# Nanobody edits against a HORMA domain-containing protein

A loop methionine stood out at this site on the target, a HORMA domain-containing protein from Sar, with several side chains of a 120-residue nanobody gathered around it. Every structure here, and every verdict on binding, was computed rather than measured.

Target sequence: MSFAVPAGGISSTPAVPAADNSVITLRGSTDIVVEFFEHAITCILYQRGIYPPEDFERKTKYGLALHVAREEGLVTYLKNVLEQLRQWLTSSNVQKLVVVVTGMESQAVLERWVFSVDTAQEAATNPQGYQAQKSQKEITSEIAAIIRQITCSVSFMPLLAERCSFDLLVYTDKDVLVPATWEDSDPRLIQQAEEVRLRSVNTKVHKVDTMVAYRMEPAGQG

Starting nanobody: QVKLQQSGGGLVQPGGSLRLSCAASESILNAILLGWYRQAPGNQRELVATIGRFGDTYYADSVKGRFTISRDNAKNTVYLQMNNLEPGDTAVYYCNLLTWGEGDNDIKYWGQGTQVTVSS

Backbone model:
């Protein structure tokens, strides 16, 4: 007889913890998505070497060792954009968040990370009353998977051979922080681009699809 | 349409200093990058310095430590402070602005050019 622990209560079957099934409101899902964007953006900036390591500090999140921004200008910029994103997500107006990486020497767009947001129709039409059910553990696992893919991207993407700058572009139904004119596969935007789709996170209120388009090494001198 | 108006430049002796200015006809807050390039006779235009949205900078090796790029968002102006000038710095200097365009993802604008001459 293998001894089960605890032996005294074995005949009363403990229920699977209800913590796996959380009620998710529009507000709650918005908080999850904004937090995901913060860490996904900073993961990109760190892993792609856009900002030096000293501009970040270590933090444990989603069961992962991550880096978060600590440089004052970067922190302030991210805070301002993420706060505006929160307001637009609450009003179901966000279509995309895009991280654009531009070479400071070449002035060329070298890569784009596109986060496409889809809001459940029921949440958009009944924002104060709609509730969804999904476990926090499952959502955290989906987010962690995306961040692992971003971390691993350095193994298949070309090194950024020049210092880079980045922009955050938010696309909405009504307004765009920056004009929505760069979405097409314009050869002038990213020469010889390759596209990779990453995993998605779905709170049952918002679904976020992630992809990166990046410049392949030029075949010769341009 | 953004117009870039340059000023500053001229003739200076080696070891001297100049400050170039480039005023934009529109706000520079949305600029992706602001930069200075130079072109000496018979040479290709080369990058001198760039400055990003957050004040992050890049300098060509030949000017690092001697030149400083800066931006004044309130005046929609980018500057190049040039110290310890050498004869090799003689060139026409151009400012540029990279921004998001209508219908396109980015647009580059160039100033008219400013002559800098360093003579011994």

Numbering runs sequentially along each chain, without an antibody scheme. That methionine, target M104, shared its loop with E105 and Q107. Nearby target strands carried V100, T102, S165, F166, D167 and L169, and a helix supplied Y77. Each variant was built on the best design so far, the incumbent, and compared with it. Edits always refer to the nanobody.

## F54G/N105D

F54 in CDR2 rested against target Y77 and F166, while N105 in CDR3 grazed target W182, D186 and L189. The prediction was that F54G/N105D left the nanobody binding far less tightly. No reliable pose emerged. Glycine removed a ring from an aromatic cluster, a plausible cause, though the new negative charge near target D186 may also have mattered.

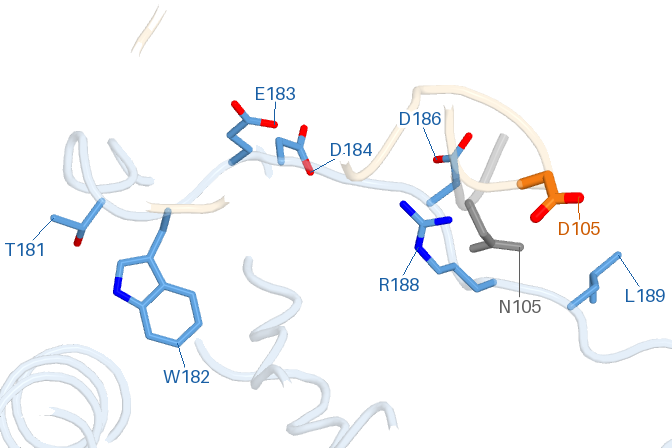
N105D near target W182, D186 and L189, with the old side chain gray, the new one orange and target residues blue. In every panel, a dashed line is a polar contact in that particular model; the description keeps to bonds found in a majority of the models.

## N96S/G101Y

In CDR3, N96 hydrogen-bonded to target Q107, and G101 had no consistent partner. With N96S/G101Y, computed binding came out far weaker than for the incumbent, and the nanobody could not be placed with confidence. Serine may have been too short to reach Q107, or tyrosine may have disfavored a bend that glycine allowed.

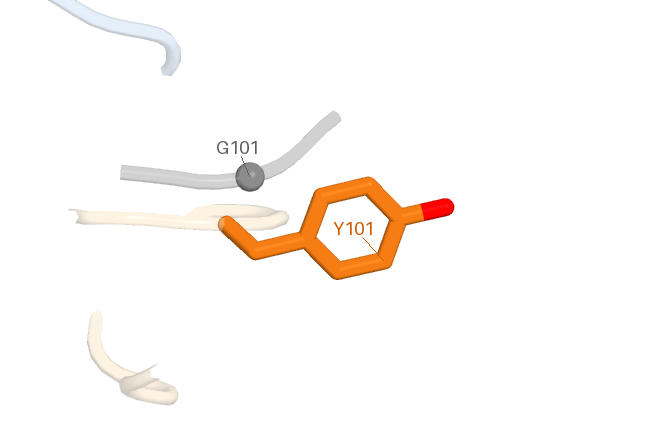
G101Y, with no target residue close enough to be drawn.

## L98N/W100L

CDR3's L98 leaned on target Q107. Its neighbor W100 covered target V100, L169 and W182 and hydrogen-bonded to D167. The predicted outcome against the incumbent was a large loss, with no dependable structure. Leucine has neither tryptophan's broad face nor its ring NH, and asparagine is polar, so the pair probably stripped away useful packing.

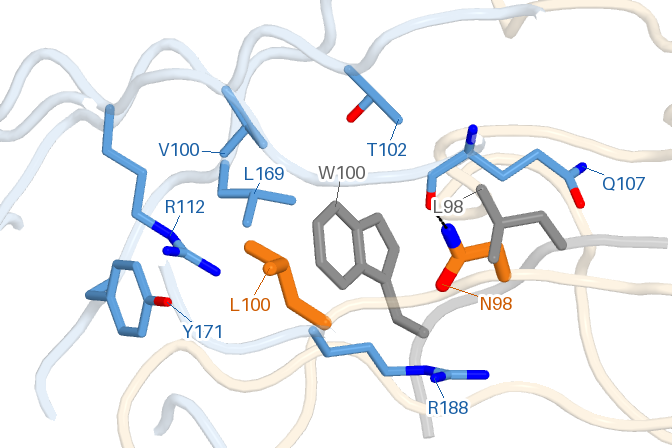
L98N/W100L with target V100, T102, Q107 and L169.

## I51G/Y58P

In CDR2, I51 only brushed target M104, whereas Y58 lay against both M104 and E105. According to the model, I51G/Y58P likely diminished binding greatly. The pose was unresolved. Glycine and proline both tend to destabilize strands, so a distorted CDR2 may have compounded the loss of the tyrosine ring.

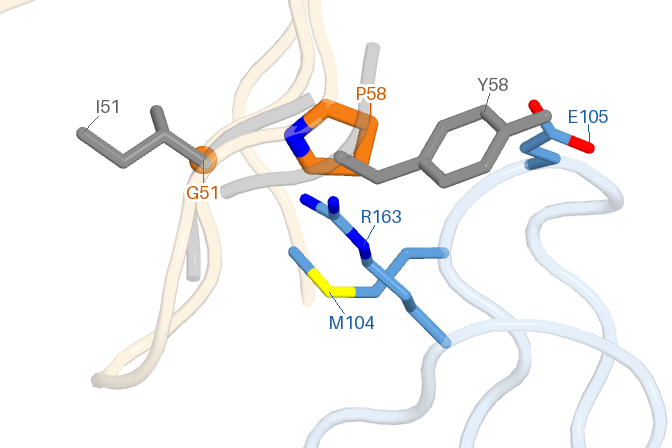
I51G/Y58P with target M104, E105 and R163.

## L33F/D104G

L33 in CDR1 sat against target M104 and Q107, and D104 in CDR3 skimmed target T181, W182 and D186. As modelled, L33F/D104G probably left binding much weaker. No convincing complex formed. Phenylalanine might have crowded the methionine loop, or glycine might have loosened CDR3.

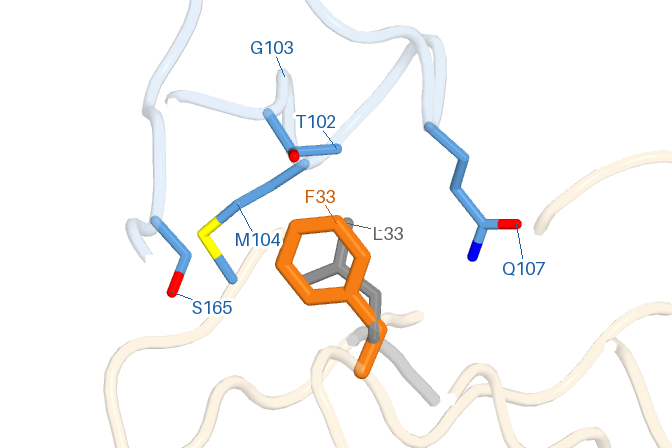
L33F among target T102, G103, M104, Q107 and S165.

## G52N/T57E

CDR2's G52 made only glancing contact with target M104 and S165, and T57 formed a backbone hydrogen bond to target R163. With G52N/T57E, predicted binding came out far stronger than for the incumbent, which until then had been the starting design. Both edits were carried forward.

N52 nestled against target S165 and hydrogen-bonded to it, while E57 kept the backbone bond. Binder D56 gained a hydrogen bond to target Y51 and a salt bridge with R163, and binder N30 met target T181. A small polar side chain plausibly filled spare room beside the serine and settled CDR2, although neither edit was tested alone.

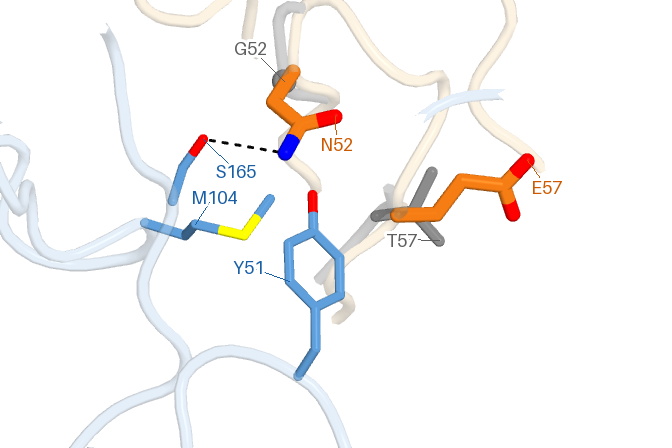
G52N/T57E with target Y51, M104 and S165.

## R53I/D56P

In CDR2, R53 lay against target Y77 and formed a salt bridge with D167, while D56 held target Y51 and R163. Relative to the new incumbent, the computed result for R53I/D56P was a heavy loss. No trustworthy pose remained. Neither replacement is charged, so losing the salt bridges was a likely cause, perhaps worsened by proline's constrained backbone.

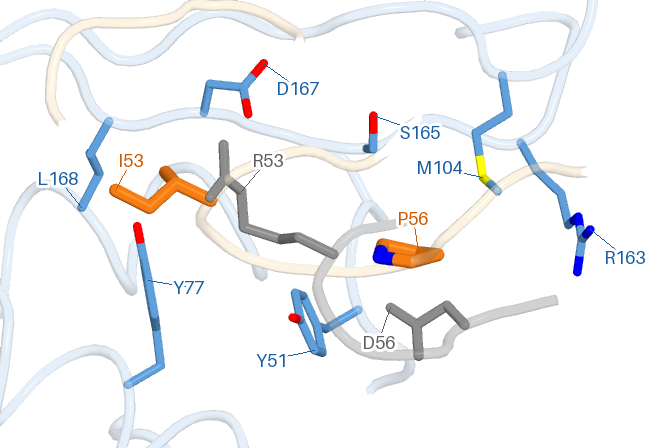
R53I/D56P with target Y51, Y77, R163 and D167.

## I51L/Y58F

Binder I51 lightly touched target M104, and binder Y58 contacted M104 and E105, now with a hydrogen bond to the glutamate. The model suggested that I51L/Y58F sharply diminished binding.

The nanobody adopted a different pose, with F58 against target Q107 and L51 lacking a stable contact. The missing hydroxyl may have released E105, or leucine may have altered the support beneath CDR2. Even conservative edits could rearrange this interface.

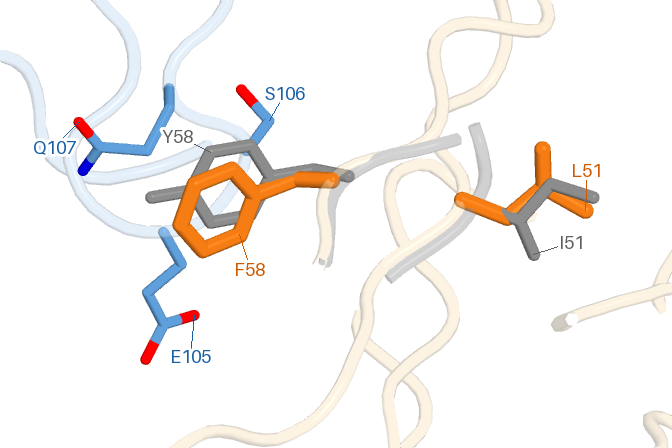
I51L/Y58F near target E105, S106 and Q107, with the old binder superimposed on the new pose.

## R53K/D106T

Binder R53 engaged target Y77 and D167, while D106 in CDR3 grazed target Q107 and R188. R53K/D106T was predicted to leave the nanobody binding far less tightly, and its placement became uncertain. Lysine kept the positive charge, which hinted that arginine's reach and flat guanidinium group mattered too. The accompanying D106T prevented a firm conclusion.

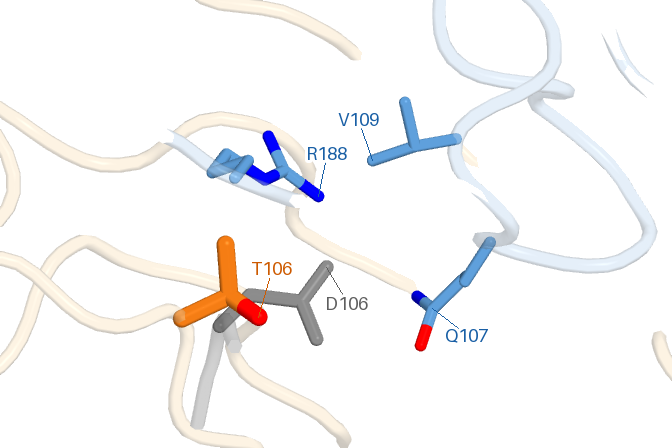
D106T near target Q107, V109 and R188, with the variant laid onto the earlier design's pose.

## L29F/R53P

L29 in CDR1 had no lasting target contact, whereas R53 linked CDR2 to target Y77 and D167. With L29F/R53P, modelled binding came out much weaker than for the incumbent. There was no credible pose to inspect. Proline could not supply the salt bridge and may have bent the loop, though an internal effect of F29 remained possible.

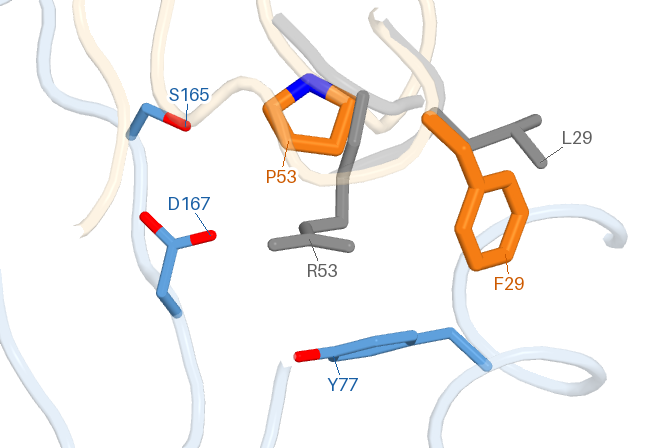
L29F/R53P overlaid on the earlier design's pose, with target Y77, S165 and D167.

## R53N/D56I

Binder R53 and D56 were paired with opposite charges on the target, D167 and R163 respectively. The expected binding outcome for R53N/D56I, set against the incumbent, was a large loss. The model settled on no clear arrangement. Asparagine is short and neutral, and isoleucine's side chain cannot hydrogen-bond, so the polar network probably came apart.

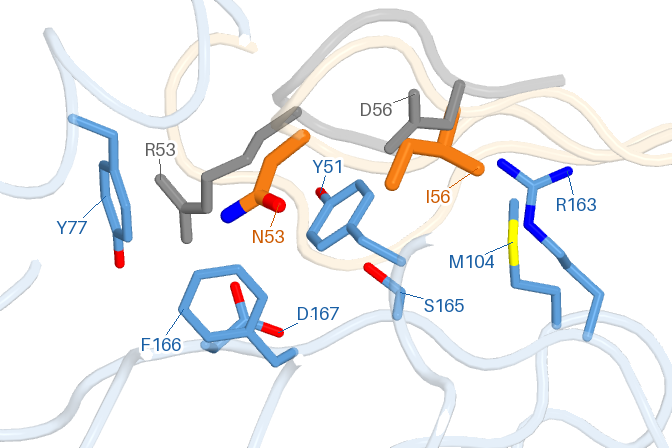
R53N/D56I overlaid on the earlier design's pose, with target Y51, Y77, R163 and D167.

## N105R/D106R

In CDR3, N105 by now had no regular partner, and D106 only skimmed target Q107 and R188. From what the model said, N105R/D106R likely enhanced binding greatly. This variant became the incumbent.

R106 hydrogen-bonded to the backbone of target Q107 and lay against V109. R105 made no persistent contact, and binder N30 lost its contact with target T181. Arginine's length plausibly brought the loop backbone within reach. The contacts pointed toward D106R, but the paired edit left the credit unassigned.

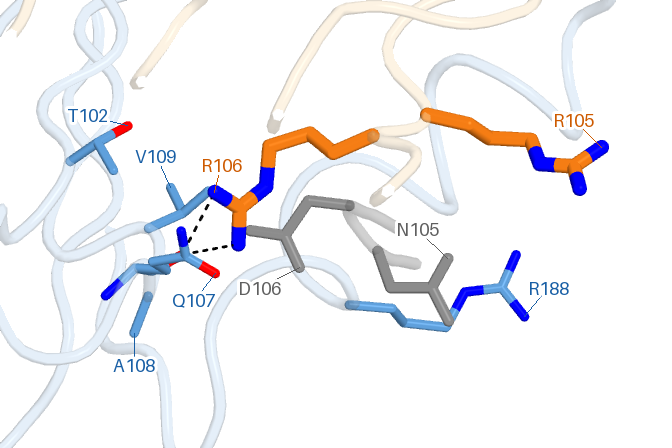
N105R/D106R with target Q107, A108, V109 and R188.

## I32N/R106A

I32 in CDR1 rested on target T102 and D167, and binder R106 held target Q107 and V109. By the calculation, I32N/R106A probably left binding far weaker. No pose was well supported. Alanine lacks arginine's reach, and asparagine may have been a poor substitute for isoleucine's nonpolar packing against the strands.

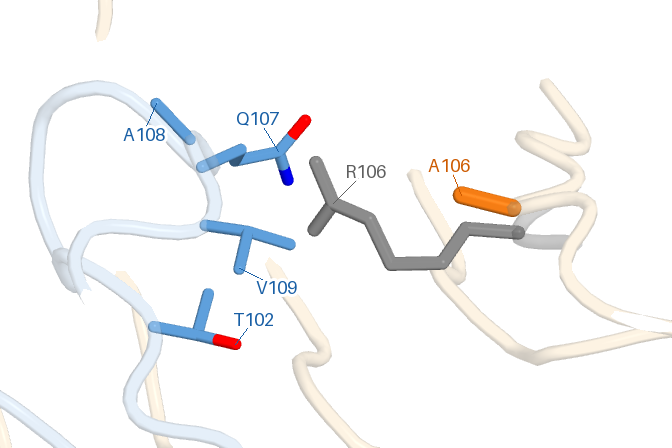
R106A overlaid on the earlier design's pose, with target T102, Q107, A108 and V109.

## N52D/D56G

Binder N52 touched target M104 and hydrogen-bonded to S165, while binder D56 bonded to and pressed against target Y51 and R163. With N52D/D56G, predicted binding came out weaker than for the incumbent, a clear drop but not a drastic one.

D52 kept the S165 contacts and added a hydrogen bond to target Y51, while G56 merely brushed target M104 and R163. The lost salt bridge probably hurt, with D52 perhaps compensating in part by taking over the tyrosine.

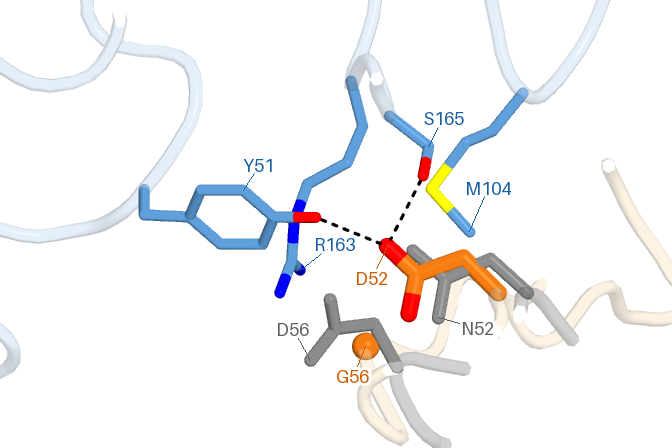
N52D/D56G with target Y51, M104, R163 and S165.

## L33F/N52R

Binder L33 and N52 both touched target M104, with the leucine also meeting Q107 and the asparagine bonding to S165. Compared with the incumbent, the modelled outcome for L33F/N52R was a severe loss. The complex had no reliable geometry. Enlarging both side chains may have overfilled the space around the methionine.

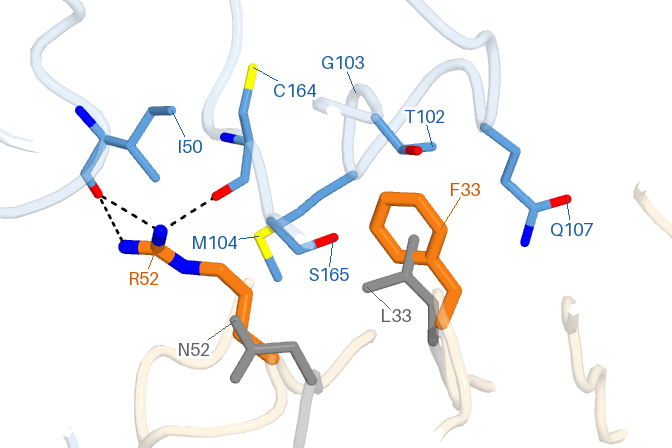
L33F/N52R with target G103, M104, Q107 and S165.

## L33F/N96L

Binder L33 contacted target M104 and Q107, and binder N96 hydrogen-bonded to that same glutamine. The model indicated that L33F/N96L likely diminished binding by a wide margin.

F33 spread across target T102, G103, M104, Q107 and S165, but L96 hardly reached Q107. Binder K108 lost a hydrogen bond to Q107 as binder Y37 gained one. Binder I32 slipped off target T102, and binder D56 shifted its packing from target Y51 to M104. The ring's broader contact apparently did not make up for the disturbed fit and the missing amide.

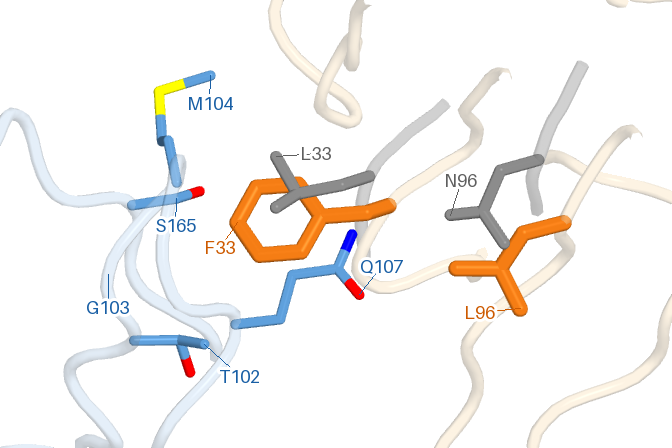
L33F/N96L with target T102, G103, M104, Q107 and S165.

## I32F/D104N

Binder I32 sat on target T102 and D167, and binder D104 lay against target Y171. I32F/D104N was expected to leave the nanobody binding much less tightly.

F32 retained only D167. N104 contacted target L169 and Y171 and hydrogen-bonded to the V170 backbone. Binder Y37 again bonded to target Q107, and D56 again traded packing on target Y51 for M104. Binder R106 and K108 lost their packing on target V109 and Q107, respectively. The bulkier ring may have nudged the nanobody out of register, though the contacts alone did not explain so large a drop.

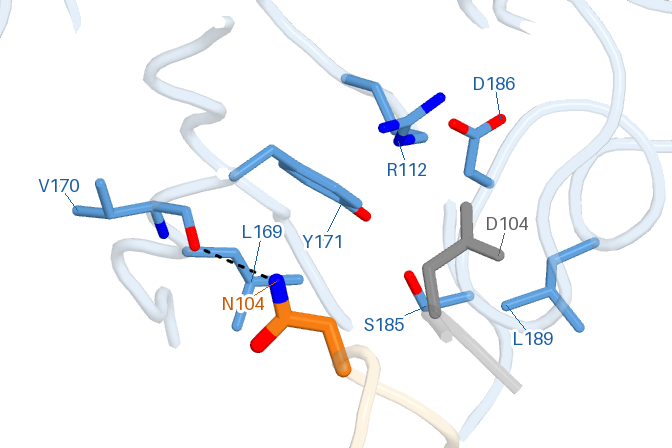
D104N with target L169, V170 and Y171.

## G52N/T57E/N105R/D106R

The best design overall combined these four edits. Its predicted binding was far better than that of the start, and its interface was modelled with confidence.

Final nanobody: QVKLQQSGGGLVQPGGSLRLSCAASESILNAILLGWYRQAPGNQRELVATINRFGDEYYADSVKGRFTISRDNAKNTVYLQMNNLEPGDTAVYYCNLLTWGEGDRRIKYWGQGTQVTVSS

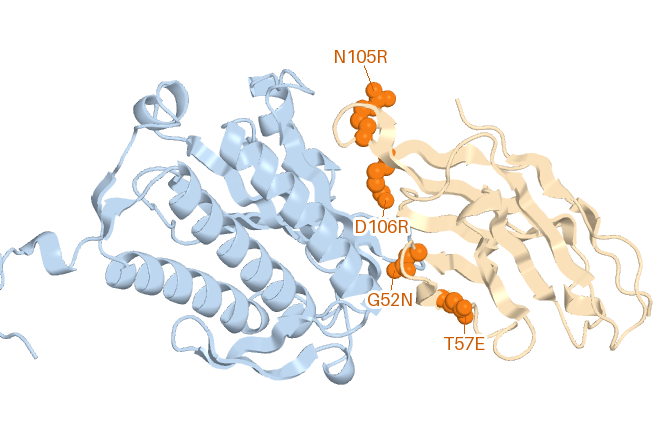
The whole final complex, with the target pale blue, the binder pale orange and the G52N/T57E/N105R/D106R side chains as orange spheres.

## What this target wants from a binder

The predictions favored a CDR2 that matched the target's charges, with R53 facing target D167 and D56 facing target R163 and Y51. They also favored a small polar residue at binder position 52 for target S165, an aromatic F54 among target Y51, Y77 and F166, and a tyrosine at 58 for target M104 and E105.

Around the methionine loop and adjoining strands, the preferred binder used aliphatic side chains at I32, L33, L47 and L98, with T50 bonding to the backbone of target M104. Its CDR3 offered hydrogen bonds to target Q107 from N96, R106 and K108, and laid the broad W100 ring over target V100, D167 and L169.

The predictions disfavored variants with phenylalanine at binder position 32 or 33, arginine at 52, proline in CDR2, replacements for R53 or D56, or trimmed aromatic side chains. Because edits always came in pairs, each single-position preference remained an inference.